Target, a MaoC-like domain-containing protein from Actinomycetota: MNTSTVKVGDELTPMSWQTGLANWNRYAAVNDEFVPIHMDDEAGCEAGFDSAFGMGNLQWSYLHNVLRRWLGGSGRILKLSCQFRSPNTRGMTVTARGAVTAVDDSGDGRRVSLDVWTEDQAGRPLAKGAAEVLLD

Starting design, a 75-residue minibinder: GRRRLRVVFDFAGDARDNREFRRQVARLFNRVMTELMRLPGVTARHLLPIELIMQEPAADLPPGTVRVTVEADVP

The two are predicted to dock like this:
């Protein structure tokens, strides 16, 4: 990207994933994260949900991916946070999005603040959060 | 919204796209969740909304360390 043209209102290019037990099980195997609530409907129900559901860390990773793709080699992530608002259930198409909310040039470099979130195919939010980056 | 659980990871070093750091975060987060759910009357749904934060520390940490801070509203 051209760091000098970044402005409030800029939208990140979205990224999407098909989600369900297959991709959750792949994530679990890669990350050694075998937790019953993500694999077994009965465990999910015992935890207070309607079924097994996807990992919160996976939602955070989707936000990291959309942010990193936008940055490329042009800066570093100072902070990435989110709240998990609703579970990722099987069959959802999850889309990660973001938008620039502030640009601050007063320090050593250009600091950019963003809103970031994931949503399902109906636009219902799953994770909502914020990021701060420092551009080169 | 009312925050039930906030977990902050302060990383000393480059936390950009390091798979090993992501795996360590996942393991630590799962340990936190497991210990909280051992408390009487606590389930994962009880802890929603959950806030997860990854950030560079405000103060120096030894290289290769992760500081984890947990804040929870419990009944």
């Amino acid at each position: 990207m051209n760091t000098s043209t970044v402005k409030v209102g800029d939208e990140l290019t979205p990224m999407s994933w098909q989600t369900g037990l297959a991709n959750w099980n792949r994530y679990a195997a890669v990350n050694d994260e075998f937790v019953p609530i993500h694999m077994d409907d009965e465990a999910g129900c015992e935890a207070g949900f309607d079924s097994a559901f996807g990992m919160g860390n996976l939602q955070w990773s989707y936000l990291h991916n959309v942010l990193r793709r936008w940055l490329g080699g042009s800066g570093r992530i100072l902070k990435l946070s989110c709240q998990f608002r609703s579970p990722n259930t099987r069959g959802m198409t999850v889309t990660a999005r973001g938008a620039v909310t502030a640009v601050d040039d007063s320090g050593d470099g250009r600091r950019v603040s963003l809103d970031v979130w994931t949503e399902d195919q109906a636009g219902r939010p799953l994770a909502k959060g914020a990021a701060e980056v420092l551009l080169d | 919204g009312r925050r039930r659980l906030r977990v902050v990871f302060d990383f000393a070093g480059d936390a950009r796209d390091n798979r090993e750091f992501r795996r360590q975060v996942a393991r630590l987060f799962n340990r936190v969740m497991t210990e909280l759910m051992r408390l009487p009357g606590v389930t994962a749904r009880h802890l929603l909304p959950i806030e997860l934060i990854m950030q560079e520390p405000a103060a120096d940490l030894p290289p290769g360390t992760v500081r984890v801070t947990v804040e929870a509203d419990v009944p």

The site spanned target helices, loops and an exposed strand edge. The binder's second strand paired with that edge along target Leu78 to Phe84 and reached across to Trp60. Its first helix lay against target Asn31 to Glu33, and its short second helix against target Ala47 to Phe49. All structures and changes in affinity described here were computed, not measured.

## Variant 1: position 22

Binder Arg22, in the first helix, was changed to Leu. It had only grazed target Trp60, Ser61, His64 and Asn65. Predicted affinity rose, and this became the baseline. Leu22 packed against target Trp60 and His64, and binder Val25 and Phe29 gained contacts too. A compact hydrocarbon probably suited these aromatic rings better than a long, charged chain.

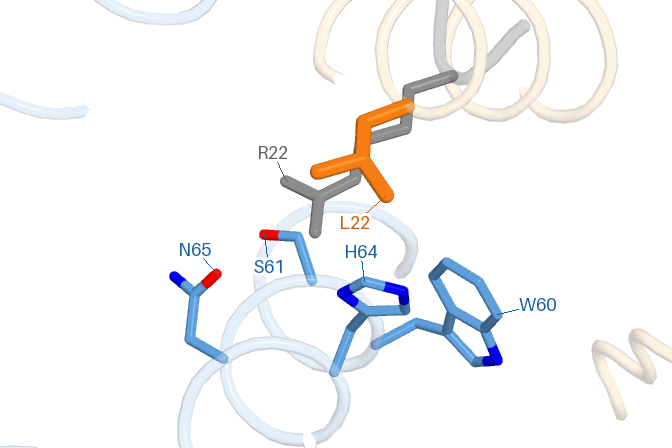
Arg22 to Leu beside target Trp60 and His64, with the old side chain gray, the new one orange and target residues blue. Here and below, any dashes link polar atoms that lie close in one sampled model; some don't hold up in repeat predictions, and the text doesn't count them.

## Variant 2: positions 22, 44, 48 and 49

The binder replacements were Leu22 to Ala, Ala44 to Arg, Leu48 to Phe and Pro49 to Phe. Leu22 had rested on target Trp60 and His64. In the second helix, Ala44 had brushed the target around Phe49, Leu48 had touched target Phe49 and Phe84, and Pro49 had met target Gln83.

Predicted affinity fell sharply. Arg44 and Phe48 gained target contacts, but Ala22 lost target Trp60 and binder Phe49 found no steady partner. Those losses may have outweighed the gains, though no replacement could be singled out.

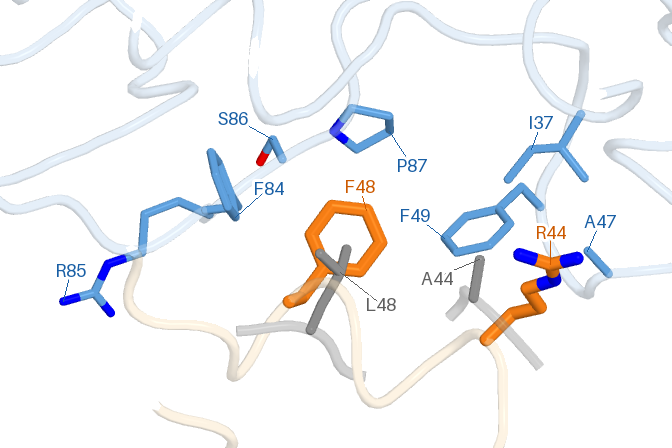
Leu48 to Phe and Ala44 to Arg, with target Ile37, Phe49 and Phe84 to Pro87.

## Variant 3: positions 16, 22, 52 and 56

This variant combined binder Arg16 to Tyr, Leu22 to Ala, Leu52 to Asn and Glu56 to Arg. Arg16 had hydrogen-bonded through its backbone to target His64, both leucines had packed on target Trp60, and Glu56 had formed a salt bridge with target Arg76.

The fall in predicted affinity was large, and the binder could not be placed reliably. Stripping hydrophobic cover from target Trp60 and setting a positive charge near target Arg76 were both plausible causes.

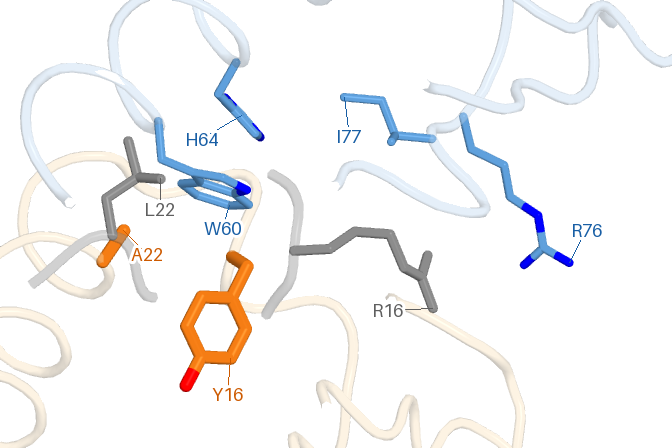
Arg16 to Tyr and Leu22 to Ala, laid onto the earlier pose near target Trp60, His64 and Arg76.

## Variant 4: positions 1, 33, 55 and 56

The binder took Gly1 to Ser, Met33 to Glu, Gln55 to Glu and Glu56 to Gln. Gly1 and Met33 had no steady target contact. Gln55 had lain against target Lys79, while Glu56 had paired with the target's Arg76 side chain and Leu78 backbone.

Predicted affinity rose, and all four replacements entered the baseline. Binder Glu33, in the first helix, now packed on target His38 and hydrogen-bonded to it. Glu55 stayed against target Lys79, a complementary charge, and Gln56 kept the backbone bond without the salt bridge. Either new glutamate may have helped, but neither was tested alone.

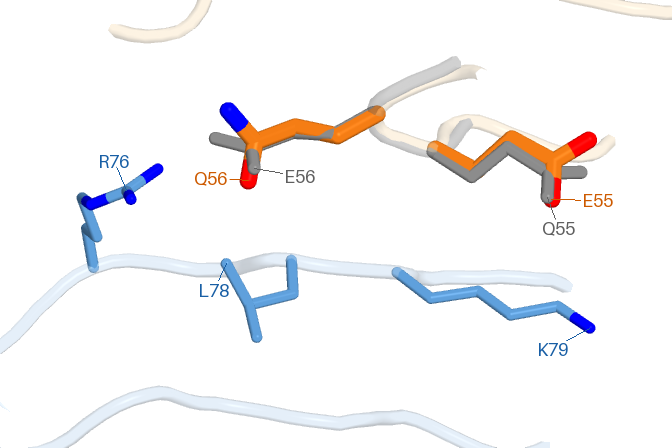
Glu56 to Gln and Gln55 to Glu beside target Arg76, Leu78 and Lys79.

## Variant 5: positions 17, 30, 43 and 55

Next came binder Asp17 to Ala, Asn30 to Gln, Thr43 to Ile and Glu55 to Val. Asp17 had no stable partner, Asn30 had packed on target Glu33 and Val35, Thr43 had skimmed target Ala47, and Glu55 had met target Lys79.

Predicted affinity dropped steeply, leaving no trustworthy model of the complex. Losing the acid beside target Lys79 was one possible cause among several.

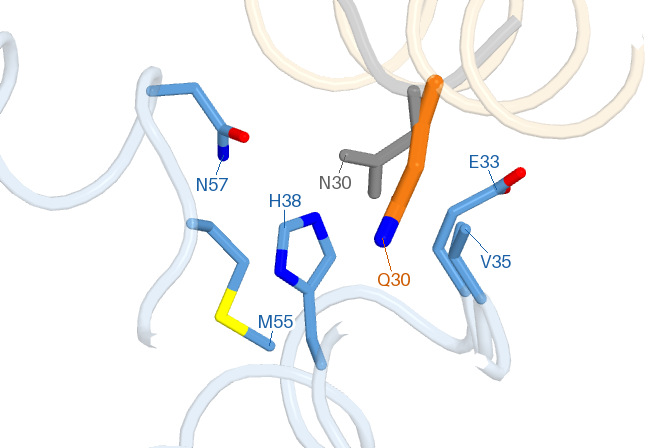
Asn30 to Gln, laid onto the earlier pose near target Glu33, Val35 and His38.

## Variant 6: position 26

Binder Ala26, which sat against target Asn31 from the first helix, was changed to Gln. Predicted affinity fell. Gln26 added contacts with target Tyr27 and Asn57, hydrogen-bonding to the latter, but binder Ala44 and Leu47 lost theirs around target Ala47 to Phe49. The longer side chain may have shifted the binder enough to loosen its second helix.

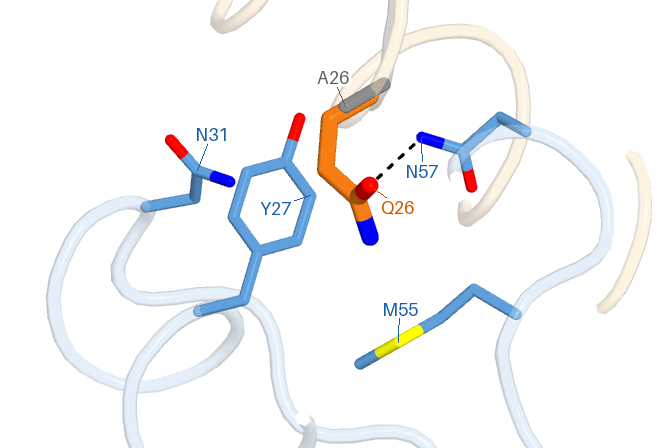
Ala26 to Gln among target Tyr27, Asn31 and Asn57.

## Variant 7: position 54

The replacement was Met54 to Ile, in the binder's pairing strand. The methionine had packed on target Trp60 and Ile77 and made a backbone bond to target Leu80. A large fall in predicted affinity followed. Ile54 kept the bond and the tryptophan contact but missed target Ile77, suggesting that this space needed methionine's flexible, unbranched reach.

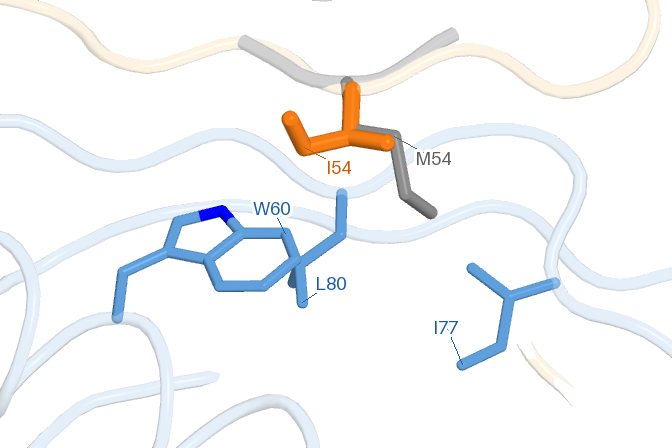
Met54 to Ile with target Trp60, Ile77 and Leu80.

## Variant 8: position 23

Binder Arg23 was changed to Thr. From the first helix, it had hydrogen-bonded to the target's Val30 backbone and packed on target Asn31. Predicted affinity fell sharply, and the binder's placement became uncertain. Threonine was probably too short to supply that bond, and it is also less comfortable in a helix.

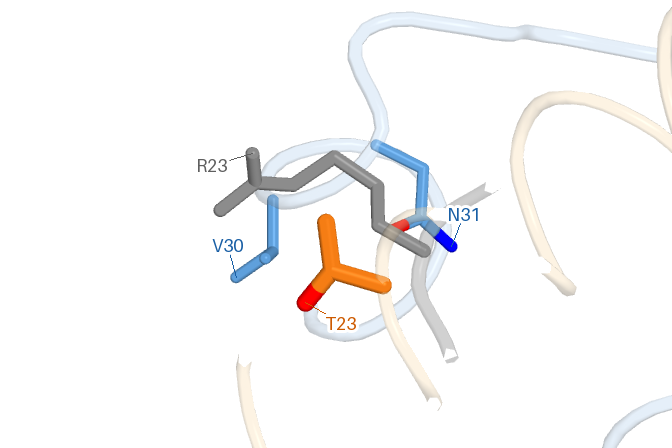
Arg23 to Thr beside target Val30 and Asn31.

## Variant 9: position 48

Binder Leu48, nestled among target Phe49 and Phe84 to Pro87, was changed to Asp. Predicted affinity fell. Asp48 retained only a glancing contact with target Phe84, as might be expected of a short, charged group facing aromatic rings and a proline.

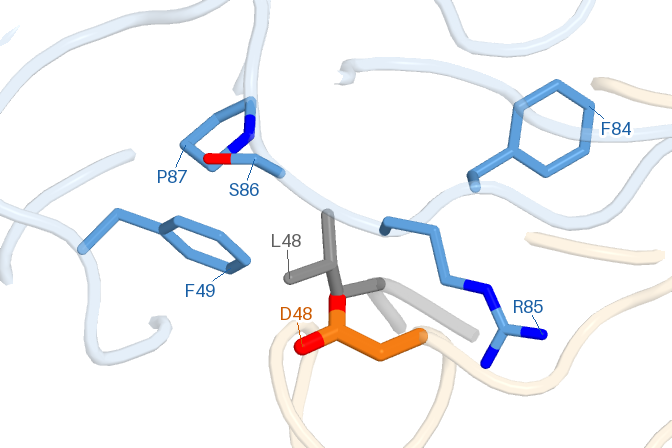
Leu48 to Asp near target Phe49 and Phe84 to Pro87.

## Variant 10: position 25

This variant carried binder Val25 to Phe, at a first-helix position touching target Trp60. The result was a steep fall in predicted affinity. Phe25 still met the tryptophan, but binder Arg23 lost target Asn31 and binder Ala44 lost target Ala47 and Gly48. The ring was probably too bulky to let the helices settle as before.

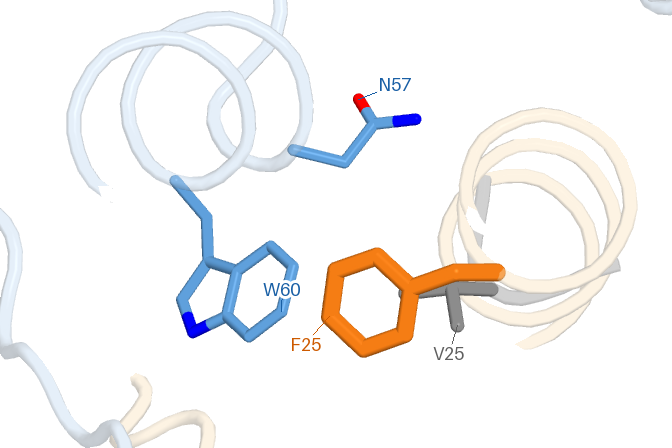
Val25 to Phe beside target Asn57 and Trp60.

## Variant 11: position 50

Binder Ile50, just before the pairing strand, was changed to Gly. It had only lightly touched target Cys82 to Phe84. Predicted affinity fell a long way, and no dependable binding arrangement emerged. Such light contacts did not explain this; glycine may have loosened the entry to the strand or removed packing within the binder.

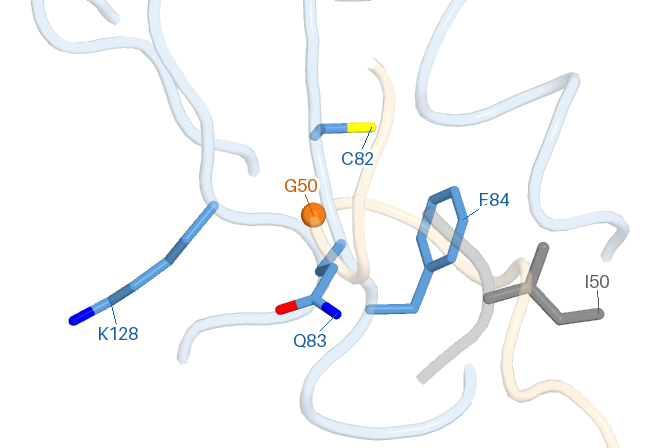
Ile50 to Gly, laid onto the earlier pose near target Cys82, Gln83 and Phe84.

## Variant 12: position 17

Asp17, a binder loop residue without steady target contact, was changed to Trp. Predicted affinity dropped sharply, and the modelled complex was unreliable. The contacts offered no explanation, although aspartate may have supported the start of the first helix, as it often does.

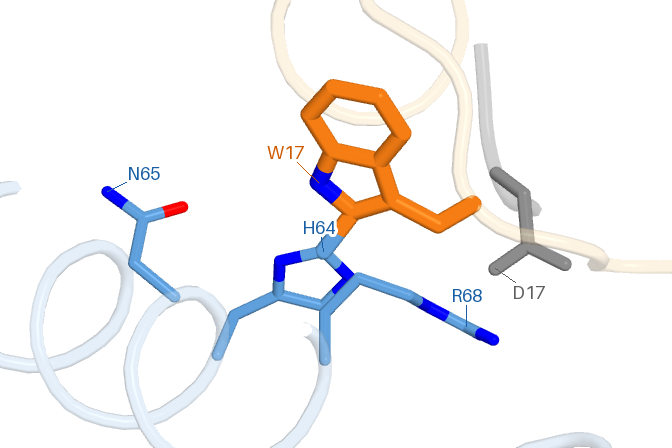
Asp17 to Trp near target His64, Asn65 and Arg68.

## Variant 13: position 49

Binder Pro49, whose backbone had hydrogen-bonded to target Gln83, was changed to Asp. Predicted affinity rose, making this the baseline. Asp49 kept that bond, and binder Glu33 gained packing on target Ile37. The local contacts did not account for the rise, but removing proline's constraint may have eased the path from helix to strand.

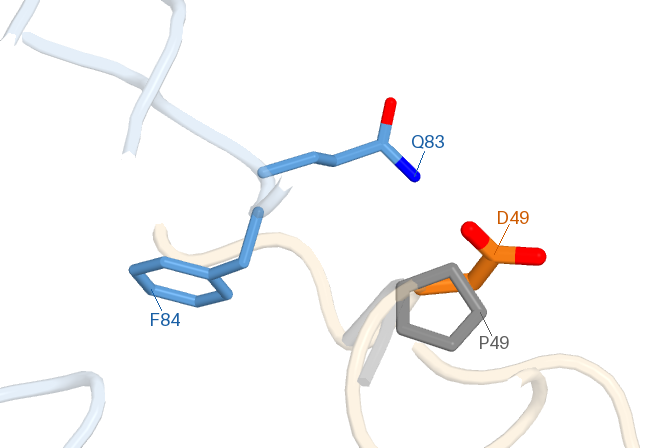
Pro49 to Asp beside target Gln83 and Phe84.

## Variant 14: position 21

The replacement was binder Phe21 to Asn, where the first helix packed on target Trp60. Predicted affinity fell. Asn21 made no lasting target contact, and binder Met54 lost target Ile77. New contacts nearby, with target His64 and Arg68, apparently could not make up for the missing aromatic packing.

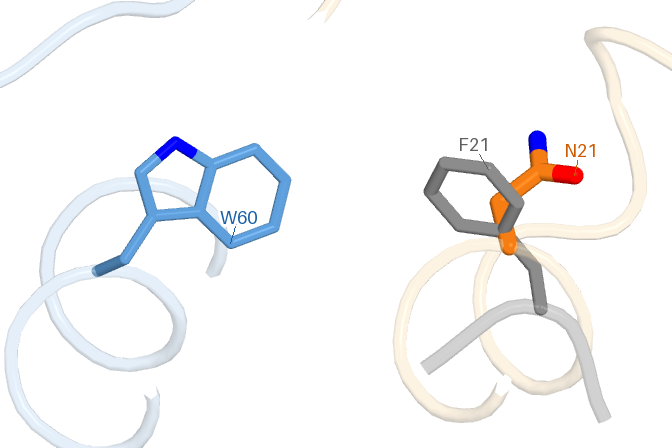
Phe21 to Asn beside target Trp60.

## Variant 15: position 61

Binder Leu61, in a loop clear of the target, was changed to Ala. Predicted affinity declined. Ala61 also made no contact, while the salt bridge from binder Arg27 to target Glu33 disappeared. Any effect was presumably indirect, perhaps through the binder's own packing.

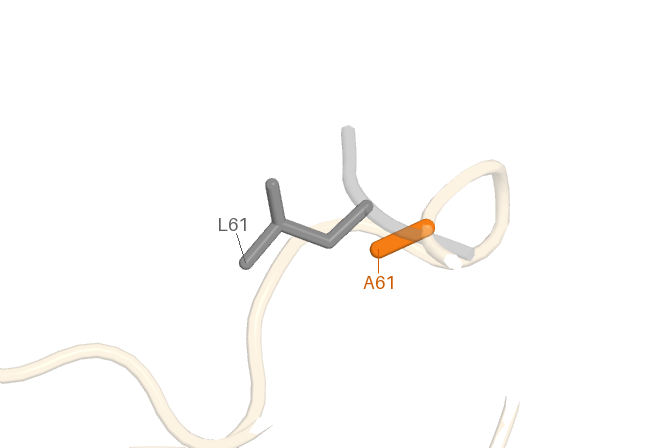
Leu61 to Ala, with no target residue close enough to be drawn.

## Variant 16: positions 16, 22, 33 and 48

The binder received Arg16 to Met, Leu22 to Phe, Glu33 to Gln and Leu48 to Ile. Arg16 had no steady contact, Leu22 had packed on target Trp60, and Glu33 had engaged target Ile37 and His38. Leu48 had lain among target Phe49, Phe84, Ser86 and Pro87, with a backbone bond to Phe84.

Predicted affinity fell heavily. Phe22 added target His64, but Gln33 hardly reached target His38, and Ile48 lost the backbone bond along with target Ser86 and Pro87. Both of these chemically modest swaps may have contributed.

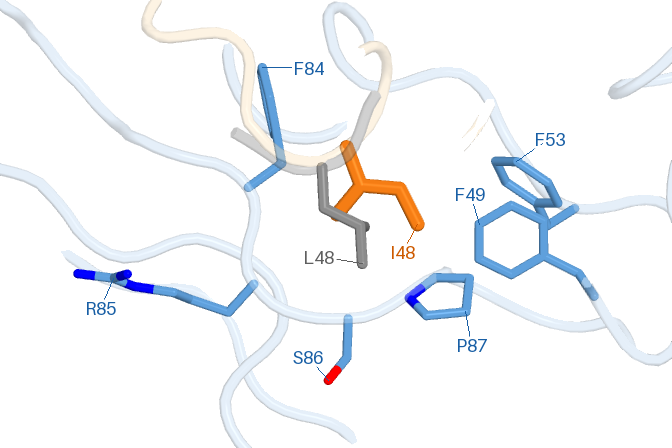
Leu48 to Ile among target Phe49, Phe53 and Phe84 to Pro87.

## Variant 17: positions 45, 51, 52 and 56

The binder replacements were Arg45 to Glu, Glu51 to Arg, Leu52 to Val and Gln56 to Asp. Arg45 had brushed target Phe84 and Arg85. Along the strand, Glu51 had packed on target Gln83, Leu52 on target Asn57 and Trp60, and Gln56 had bonded to the target backbone at Ile77 and Leu78.

Predicted affinity went down. Asp56 formed a salt bridge with target Arg76, but Glu45 lost touch with the target, Arg51 only skimmed it and Val52 no longer reached target Asn57. Thinner packing may have outweighed the new charge pair.

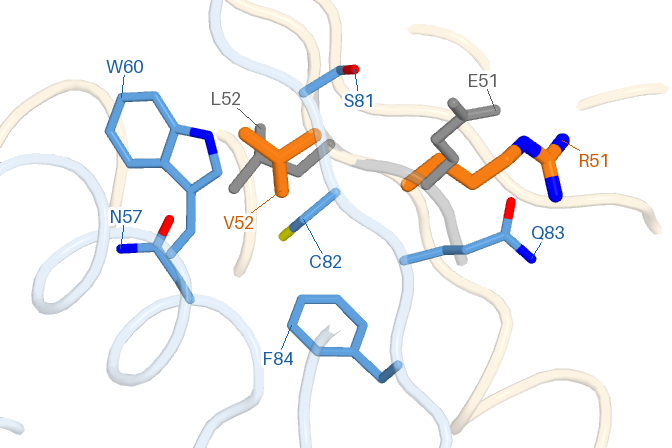
Leu52 to Val and Glu51 to Arg, with target Asn57, Trp60 and Ser81 to Phe84.

## Variant 18: position 51

Binder Glu51, lying against target Gln83, was changed to Ser. Predicted affinity fell. Ser51 scarcely reached the target, and the backbone bonds from binder Leu48 and Asp49 to target Phe84 and Gln83 vanished. Glutamate's fit against the glutamine probably steadied this end of the strand; arginine had not reproduced that fit either.

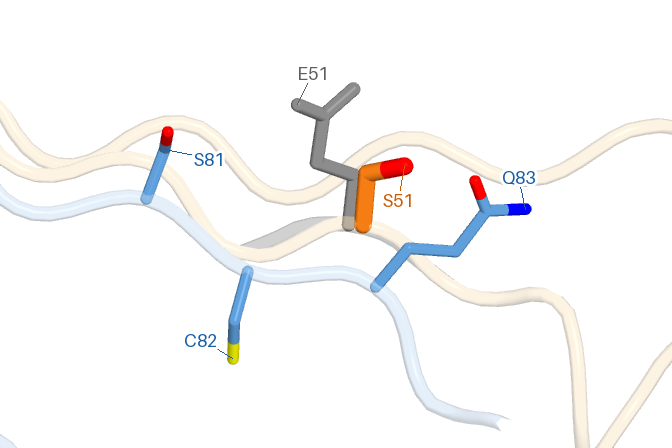
Glu51 to Ser beside target Ser81, Cys82 and Gln83.

## Variant 19: positions 23, 29, 50 and 57

This variant joined binder Arg23 to Met, Phe29 to Leu, Ile50 to Met and Pro57 to Asp. Arg23 had engaged target Val30 and Asn31, and Phe29 had packed on target Gly56, Asn57 and Phe84. Ile50 had grazed target Cys82 to Phe84, and Pro57 target Arg76 and Leu78.

Predicted affinity fell steeply. Met50 engaged target Phe84 and Asp57 formed a salt bridge with target Arg76, but Met23 lacked arginine's hydrogen bond and Leu29 kept only target Asn57. A weaker hold by the first helix was a plausible cause, though the replacements were not separated.

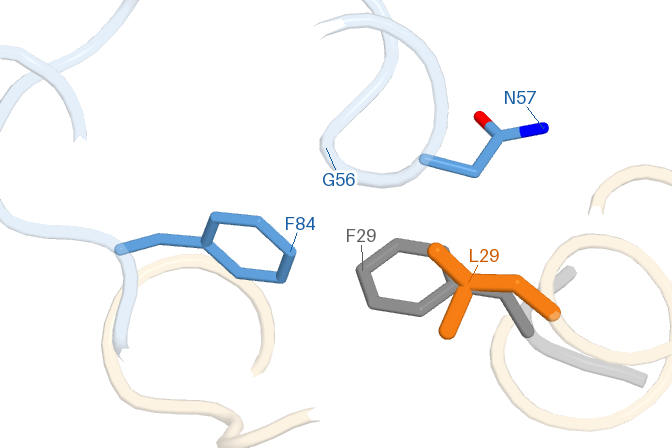
Phe29 to Leu beside target Gly56, Asn57 and Phe84.

## The resulting design

Variant 13 was the best overall, with a confidently modelled interface and predicted affinity far above the start. It carried Gly1 to Ser, Arg22 to Leu, Met33 to Glu, Pro49 to Asp, Gln55 to Glu and Glu56 to Gln.

Final sequence: SRRRLRVVFDFAGDARDNREFLRQVARLFNRVETELMRLPGVTARHLLDIELIMEQPAADLPPGTVRVTVEADVP

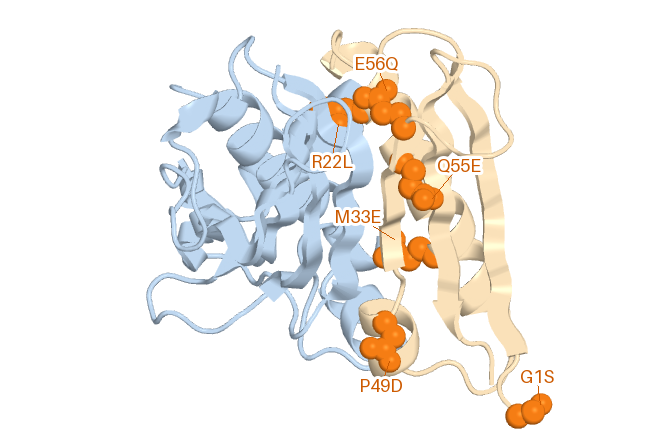
The whole final complex, with the target pale blue, the binder pale orange and side chains that differ from the start as orange spheres.

## What the predictions favored

The predictions favored a binder strand paired with the target backbone at Leu78, Leu80 and Cys82, beside a hydrophobic cluster around target Trp60. That cluster comprised binder Phe21, Leu22, Val25, Leu52 and Met54. Shape mattered within it: position 25 preferred valine to an aromatic ring, and position 54 preferred methionine, which reached target Ile77. Binder Leu48 supplied further hydrophobic packing against target Phe49 and Phe84.

Around these patches, the models favored binder Arg23 reaching the target's Val30 backbone, a small Ala26 against target Asn31, Glu51 against target Gln83, and Asp over Pro at binder position 49. Binder Glu33 at target His38, Glu55 at target Lys79 and Phe29 at target Gly56, Asn57 and Phe84 also looked suitable, but were varied only in combinations.

The changes to avoid were polar residues at binder positions 21 and 48, extra bulk at 25 and 26, and short side chains at 23 and 51. Binder Asp17, Ile50 and Leu61 were best kept despite touching the target little or not at all. A new hydrogen bond or salt bridge was not enough to raise predicted affinity in variants that gave up packing elsewhere.